The target is the molybdopterin synthase sulfur carrier subunit from Bacillota.

Target sequence: MAHIKYYGNMRELTGKNEEDFEALTLSGLIDIIGNKYGKAAKKAAKSSLIVADSEKVLAIRKVKLQSSSEVGFFPMCCGG

Starting nanobody, numbered sequentially along the chain: QVQLVESGGGSVQAGGSLRLSCAASGTTSKVFAYGWFRQAPGKEREGVAALIRAIGITYYADSVKGRFTVSLDNAKNTVYLQMNSLKPEDTALYYCAAVRNIPFDMLDPDNYDYWGQGTQVTVSA

Here is the predicted structure of the unmutated complex.
């Protein structure tokens, strides 16, 4: 399972700091988040700065995940 | 394996400035975040500032917001802490730290795996 860390508004929208999902792609992972937590959470996930396996995600559609993958969602802007 | 070496500590009067450096070496491409921590005599080590290597997002303790700035020079693998408007309560041994996995709390020292030996900062009234 891919291991997910939420920061900022993603913690508020999910009510969690972290969780695990079965997903083979980042696009699929974001779909699962949307199905579980709703449109606002999906939109926020897609608008986040995303780090997957220590690297910045430049294009969500191009990212594949492994069972050892770590994915973090970070806000682009907080308070500014 | 990541090695961290701090420098730039010293003595300064209240209101002054110092810039700490942390030279990182080893498998630095695997580092998720760098953090600055401090420990004053008789106190627990506390988080000061942190920076996510890949995306540049920073976090600050409330006590240093607006006064301290963390930054990274990727070409030199060197993390900086610019400390302005220093106060006597900023006196501490300052540590650079690194973590490879995404932490639960960016400013919690228990989440960091690699540590430097520290550099002393002393702020006189």
């Amino acid at each position: 399972m891919a291991h997910i860390k939420y920061y900022g508004n993603m913690r508020e929208l999910t009510g969690k700091n972290e969780e695990d999902f079965e997903a083979l792609t980042l696009s699929g992972l974001i779909d699962i988040i949307g199905n579980k937590y709703g449109k606002a959470a999906k939109k926020a996930a897609k608008s986040s700065l995303i780090v997957a396996d220590s690297e910045k995600v430049l294009a969500i559609r191009k990212v594949k995940l492994q069972s050892s993958s770590e994915v973090g969602f970070f806000p682009m802007c907080c308070g500014g | 394996q990541v090695q961290l070496v701090e420098s730039g500590g010293g003595s300064v009067q209240a209101g002054g400035s110092l810039r700490l450096s942390c030279a990182a070496s080893g498998t630095t491409s695997k580092v998720f975040a760098y953090g600055w921590f401090r420990q004053a005599p008789g106190k627990e080590r506390e988080g000061v500032a942190a920076l996510i290597r890949a995306i540049g997002i920073t976090y600050y303790a409330d006590s240093v917001k607006g006064r301290f700035t963390v930054s990274l020079d990727n070409a030199k693998n060197t993390v900086y802490l610019q400390m302005n408007s220093l106060k006597p309560e900023d006196t501490a041994l300052y540590y650079c730290a690194a973590v490879r996995n995404i932490p639960f709390d960016m400013l919690d020292p228990d989440n960091y795996d690699y540590w430097g030996q520290g550099t002393q900062v002393t702020v006189s009234a």

Every structure and binding outcome described here is a computational prediction rather than a measurement.

## Variant 1: K30→R and N111→S

With K30→R in CDR1 and N111→S in CDR3, predicted binding is improved. K30 only grazes the target's S54, whereas R30 hydrogen-bonds to it through its own backbone. Position 111 has no persistent target contact either way, and the nanobody's I102 gains packing against target F74. The gain cannot be assigned to either mutation alone, and both enter the working design.

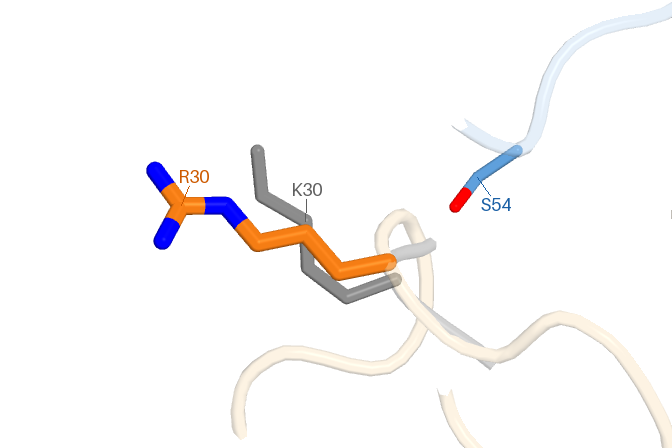
K30→R beside target S54, with the old side chain in gray, the new one in orange and target residues in blue. In every panel, a dashed line is a polar contact in that particular model; a bond that most other predictions lack is treated as absent in the text.

## Variant 2: A54→Q

The CDR2 mutation A54→Q gives a poorer predicted binder. Glutamine keeps alanine's packing on target E55 and K56 and adds a hydrogen bond to the K56 backbone, while the nanobody's F104 picks up target K5 and E18. However, the neighboring R53 loses its salt bridge to target E55, which may outweigh those additions. A54 stays.

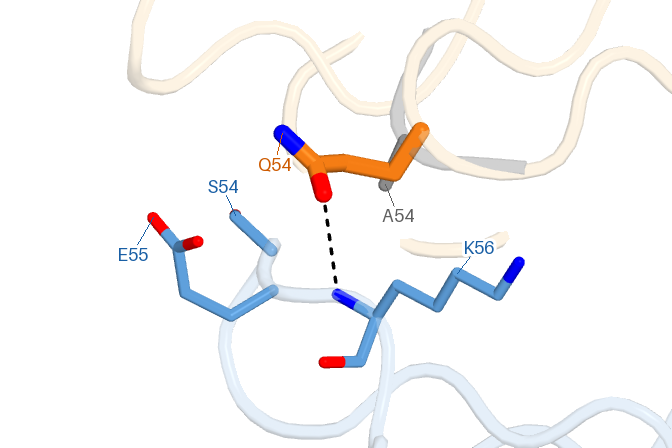
A54→Q with target S54, E55 and K56.

## Variant 3: I57→L

After I57→L, also in CDR2, the nanobody is expected to be a stronger binder. Isoleucine rests against target L49, while leucine lies against F74 and G79 instead. Moving the branch one carbon farther from the backbone probably helps this hydrophobic side chain meet the aromatic ring. L57 joins the working design.

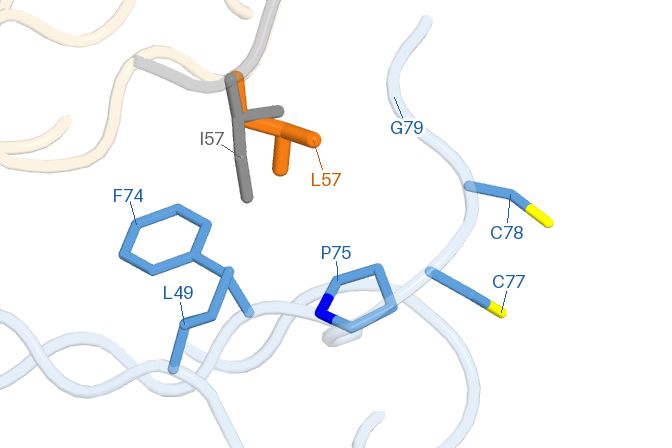
I57→L with target L49, F74 and the stretch from P75 to G79.

## Variant 4: I102→F

I102→F in CDR3 makes the nanobody far less likely to bind, by the model. I102 forms backbone hydrogen bonds with target K5 and E70 and packs against both, as well as F74. With phenylalanine, the nanobody cannot be reliably placed on the target. The ring may be too bulky for this spot, and the mutation is dropped.

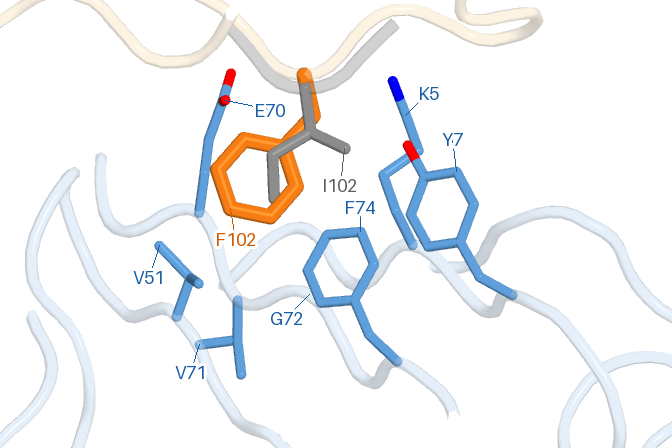
I102→F among target K5, Y7, V51, E70 and F74.

## Variant 5: F32→Y and I102→V

Predicted binding is sharply reduced by the pair F32→Y and I102→V. In the working design, F32 of CDR1 sits against target V51 and F74, and I102 also leans on F74. Tyrosine adds a hydroxyl near this nonpolar patch, and valine shortens the side chain at 102. No dependable arrangement of the complex emerges, and this variant cannot separate the two effects. Neither mutation is kept.

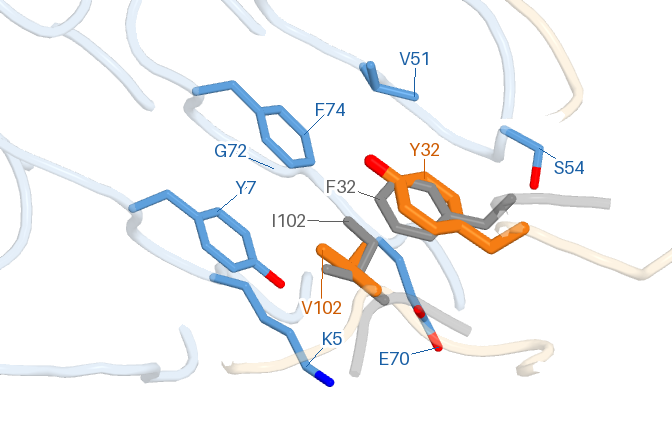
F32→Y and I102→V with target K5, V51, E70 and F74.

## Variant 6: I102→L

The I102→L variant is a much poorer predicted binder. Leucine matches isoleucine in size and hydrophobicity, yet the binding geometry becomes uncertain. This suggests that shape matters where the nanobody meets target K5, E70 and F74, and that the swap favored at position 57 does not transfer here. I102 remains.

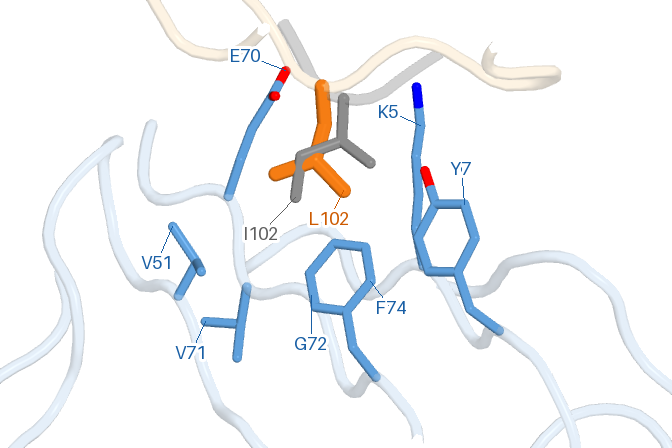
I102→L near target K5, Y7, E70 and F74.

## Variant 7: Y59→I

With Y59→I at the end of CDR2, the nanobody is expected to be a weaker binder. Tyrosine packs against target Y7 and G80, but isoleucine holds no lasting contact, and the nanobody's I102 also loses target F74. The shorter side chain probably cannot span the distance that the ring covers. The working design retains Y59.

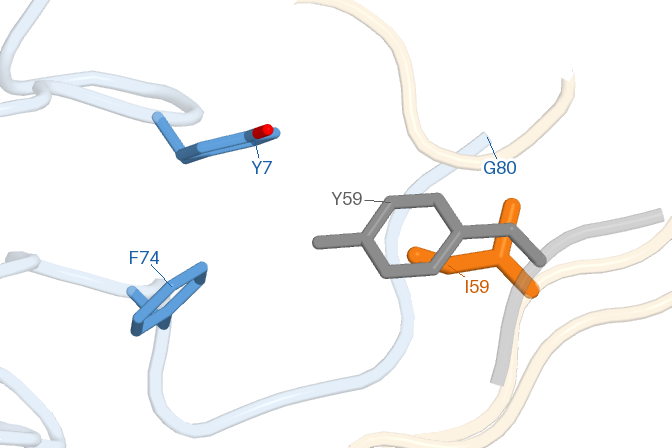
Y59→I with target Y7, F74 and G80.

## Variant 8: I55→L and L57→Y

Combining I55→L and L57→Y in CDR2 greatly reduces predicted binding. L55 touches the same target residues as isoleucine: L49, V51, K56 and F74. Y57 trades F74 for L49, keeps G79 and hydrogen-bonds to the target backbone at P75 and M76, while the nanobody's I102 gains target Y7. Lost packing on F74 may contribute, but the contacts do not readily explain so large a drop. Both mutations are discarded.

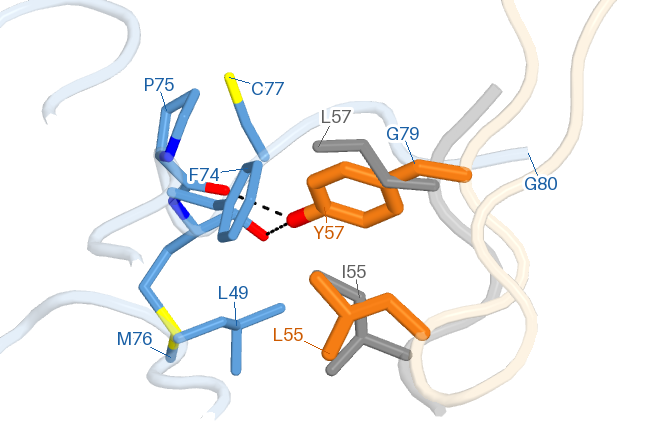
I55→L and L57→Y with target L49, F74, P75, M76 and G79.

## Variant 9: I102→G

By the model, the I102→G variant is much less likely to bind. Glycine removes the side chain that packs on target K5, E70 and F74, and it may loosen the backbone that hydrogen-bonds there. The prediction settles on no trustworthy placement, and isoleucine is retained.

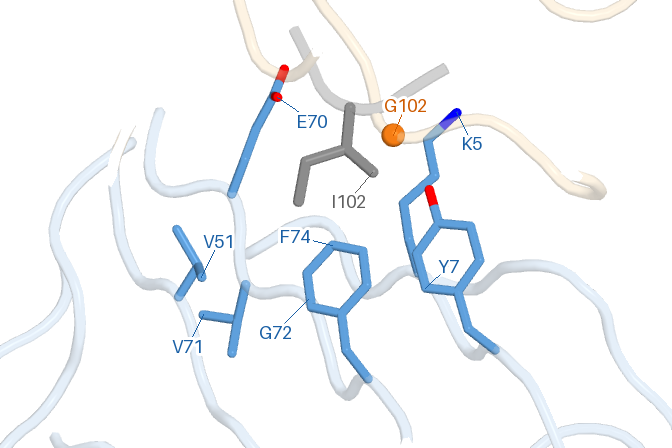
I102→G with target K5, V51, E70 and F74.

## Variant 10: S29→N and T58→P

S29→N in CDR1 and T58→P in CDR2 leave predicted binding essentially unchanged. Serine and asparagine both just brush target S54 and E55. Proline, which has no backbone NH, loses the main-chain hydrogen bond between T58 and target G80. That bond appears dispensable, unless the two mutations offset each other. The working design stays as it is.

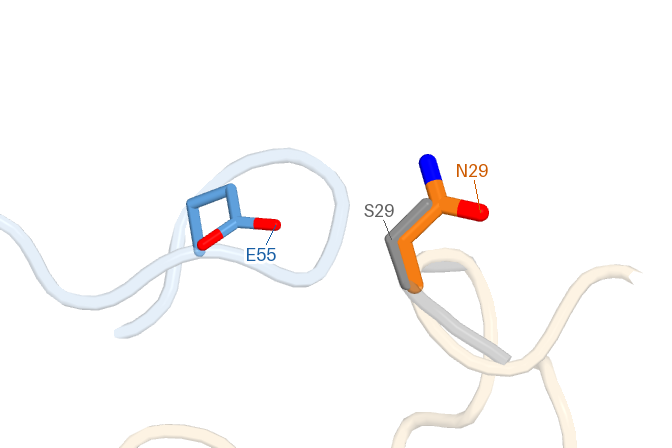
S29→N beside target E55.

## Variant 11: I102→V

On its own, I102→V is expected to give a far weaker binder. Valine keeps isoleucine's branching and is only one carbon smaller, yet no convincing complex forms. The extra carbon may be needed to fill the space by target K5, E70 and F74. This mutation alone could account for variant 5, leaving the effect of F32→Y unknown. It is not adopted.

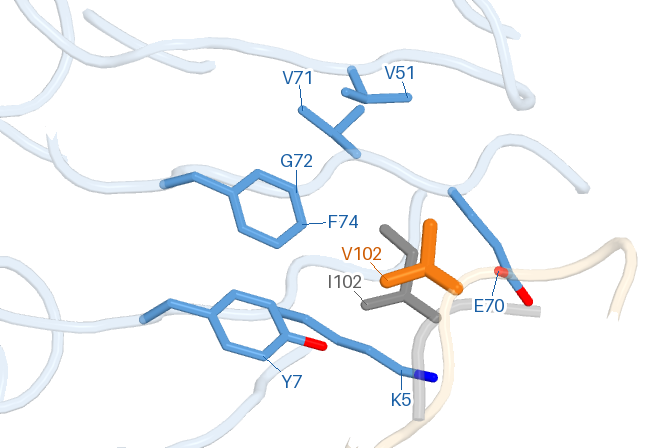
I102→V among target K5, Y7, E70 and F74.

## Variant 12: I55→Y

Predicted binding is greatly reduced with I55→Y. Tyrosine still packs on target L49, V51 and K56, adds I50, and hydrogen-bonds to the target backbone at I50 and V57. It gives up F74, however. A compact aliphatic group seems to fit this largely hydrophobic patch better than a long ring with a polar tip, so I55 stays.

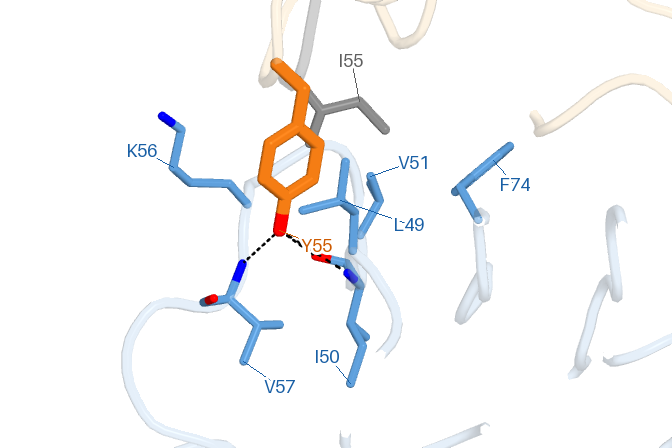
I55→Y with target L49, I50, V51, K56, V57 and F74.

## Variant 13: M106→V

The CDR3 mutation M106→V yields a comparable predicted binder. Methionine lies against target Y7, which the shorter valine hardly reaches. That side-chain contact apparently contributes little, and the working design keeps M106.

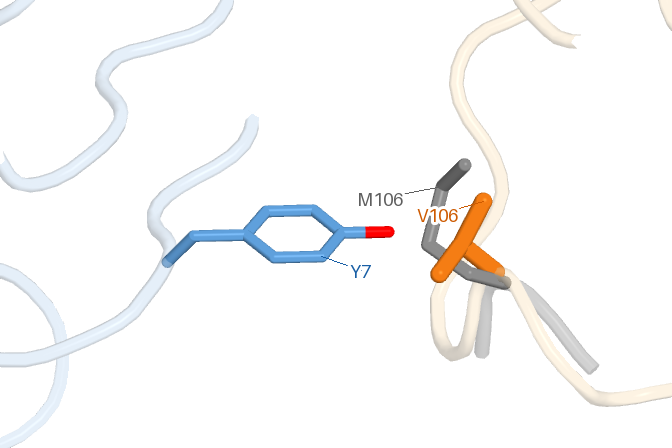
M106→V next to target Y7.

## Variant 14: F104→I

With F104→I in CDR3, the nanobody is expected to be a much stronger binder. Both residues hydrogen-bond through their backbone to target Y7 and R11. Phenylalanine packs only on target N17, whereas isoleucine also meets K5 and E18. The smaller, branched group may settle more closely against the carbon portions of these polar side chains. I104 is carried forward.

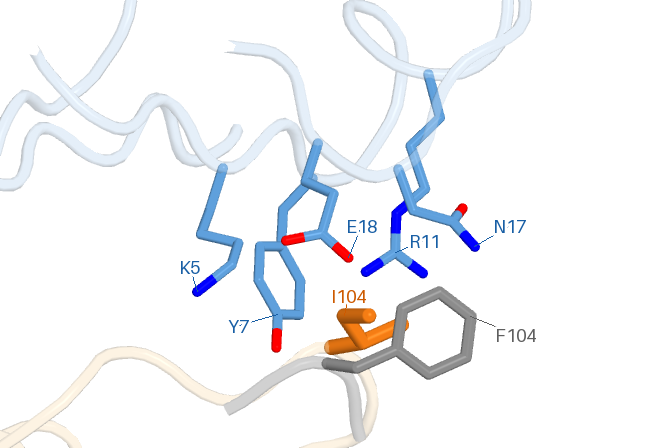
F104→I with target K5, Y7, R11, N17 and E18.

## Variant 15: R100→K and I102→L

Together, R100→K and I102→L in CDR3 make a far poorer predicted binder. R100 skims target S54 and E70, and lysine skims only E70. In this background L102 reproduces isoleucine's contacts, but the nanobody's Y59 loses its packing on target Y7, and I104 loses its backbone hydrogen bond to that residue. Variant 6 makes leucine the likelier cause, although lysine is not tested alone. Neither is kept.

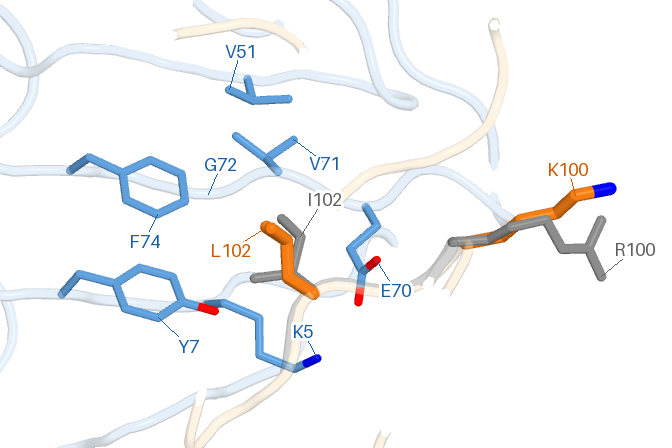
R100→K and I102→L with target K5, Y7, E70 and F74.

## Variant 16: A54→S

Predicted binding is about the same after A54→S. Serine preserves the packing on target E55 and K56 and, like glutamine earlier, hydrogen-bonds to the K56 backbone. Unlike glutamine, it spares the salt bridge from the nanobody's R53. Small size therefore seems to matter more here than the added bond. Alanine stays in the working design.

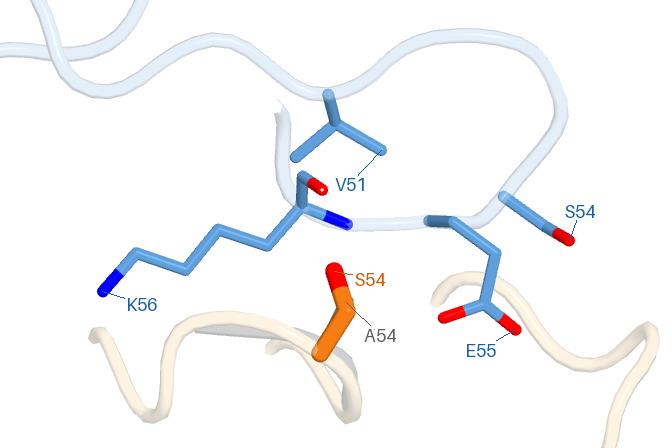
A54→S with target V51, S54, E55 and K56.

## Variant 17: L57→Y and I102→Q

L57→Y paired with I102→Q leaves the nanobody far less likely to bind, by the model. Y57 keeps target F74, adds L49 and P75, and hydrogen-bonds to the backbone of P75 and C77. Q102 retains the backbone bonds to target K5 and E70 and adds a bond to the V51 backbone, but stops packing on K5 and F74.

Elsewhere, the nanobody's M106 gains target F74, A54 loses target K56, and both Y59's packing and I104's hydrogen bond to target Y7 disappear. The new polar bonds seem not to make up for these losses, though neither mutation can be singled out. Both are set aside.

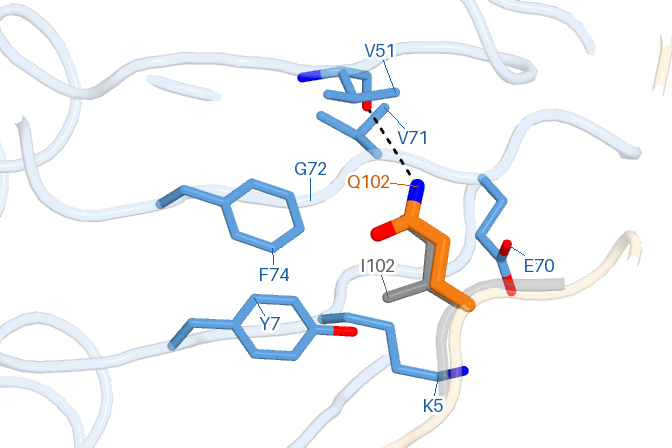
I102→Q with target K5, Y7, V51, E70 and F74.

## The final design

The best design is variant 14, which carries K30→R, I57→L, F104→I and N111→S. Its interface is modelled with confidence, and it is expected to be a much stronger binder than the starting nanobody.

Final sequence: QVQLVESGGGSVQAGGSLRLSCAASGTTSRVFAYGWFRQAPGKEREGVAALIRAIGLTYYADSVKGRFTVSLDNAKNTVYLQMNSLKPEDTALYYCAAVRNIPIDMLDPDSYDYWGQGTQVTVSA

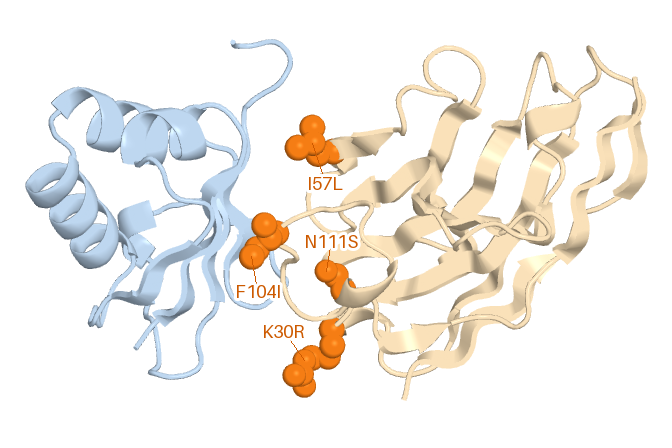
The final complex, with the target in pale blue, the nanobody in pale orange and the side chains that differ from the start as orange spheres.

## What this target wants

The predictions favor a CDR3 whose backbone at positions 102 to 104 hydrogen-bonds to target K5, E70, Y7 and R11. Position 102 calls for isoleucine, since larger, smaller and differently branched replacements all fare much worse. At 104, isoleucine is strongly preferred to phenylalanine, while 106 tolerates valine.

The hydrophobic surface around target L49, V51 and F74 is covered by the nanobody's F32, I52, I55 and L57. The model favors aliphatic side chains at 55 and 57, with leucine ahead of isoleucine at 57. Tyrosine at 59 supplies the reach to target Y7. On the polar side, a small residue at 54 appears to let R53 keep its salt bridge with target E55.

The changes to avoid, by these predictions, are replacing I102, shortening Y59, enlarging position 54 to glutamine, and placing tyrosine at 55 or possibly at 57, where it is only tested in combination. Across these variants, extra side-chain hydrogen bonds do not improve predicted binding, while well-fitted hydrophobic packing appears to.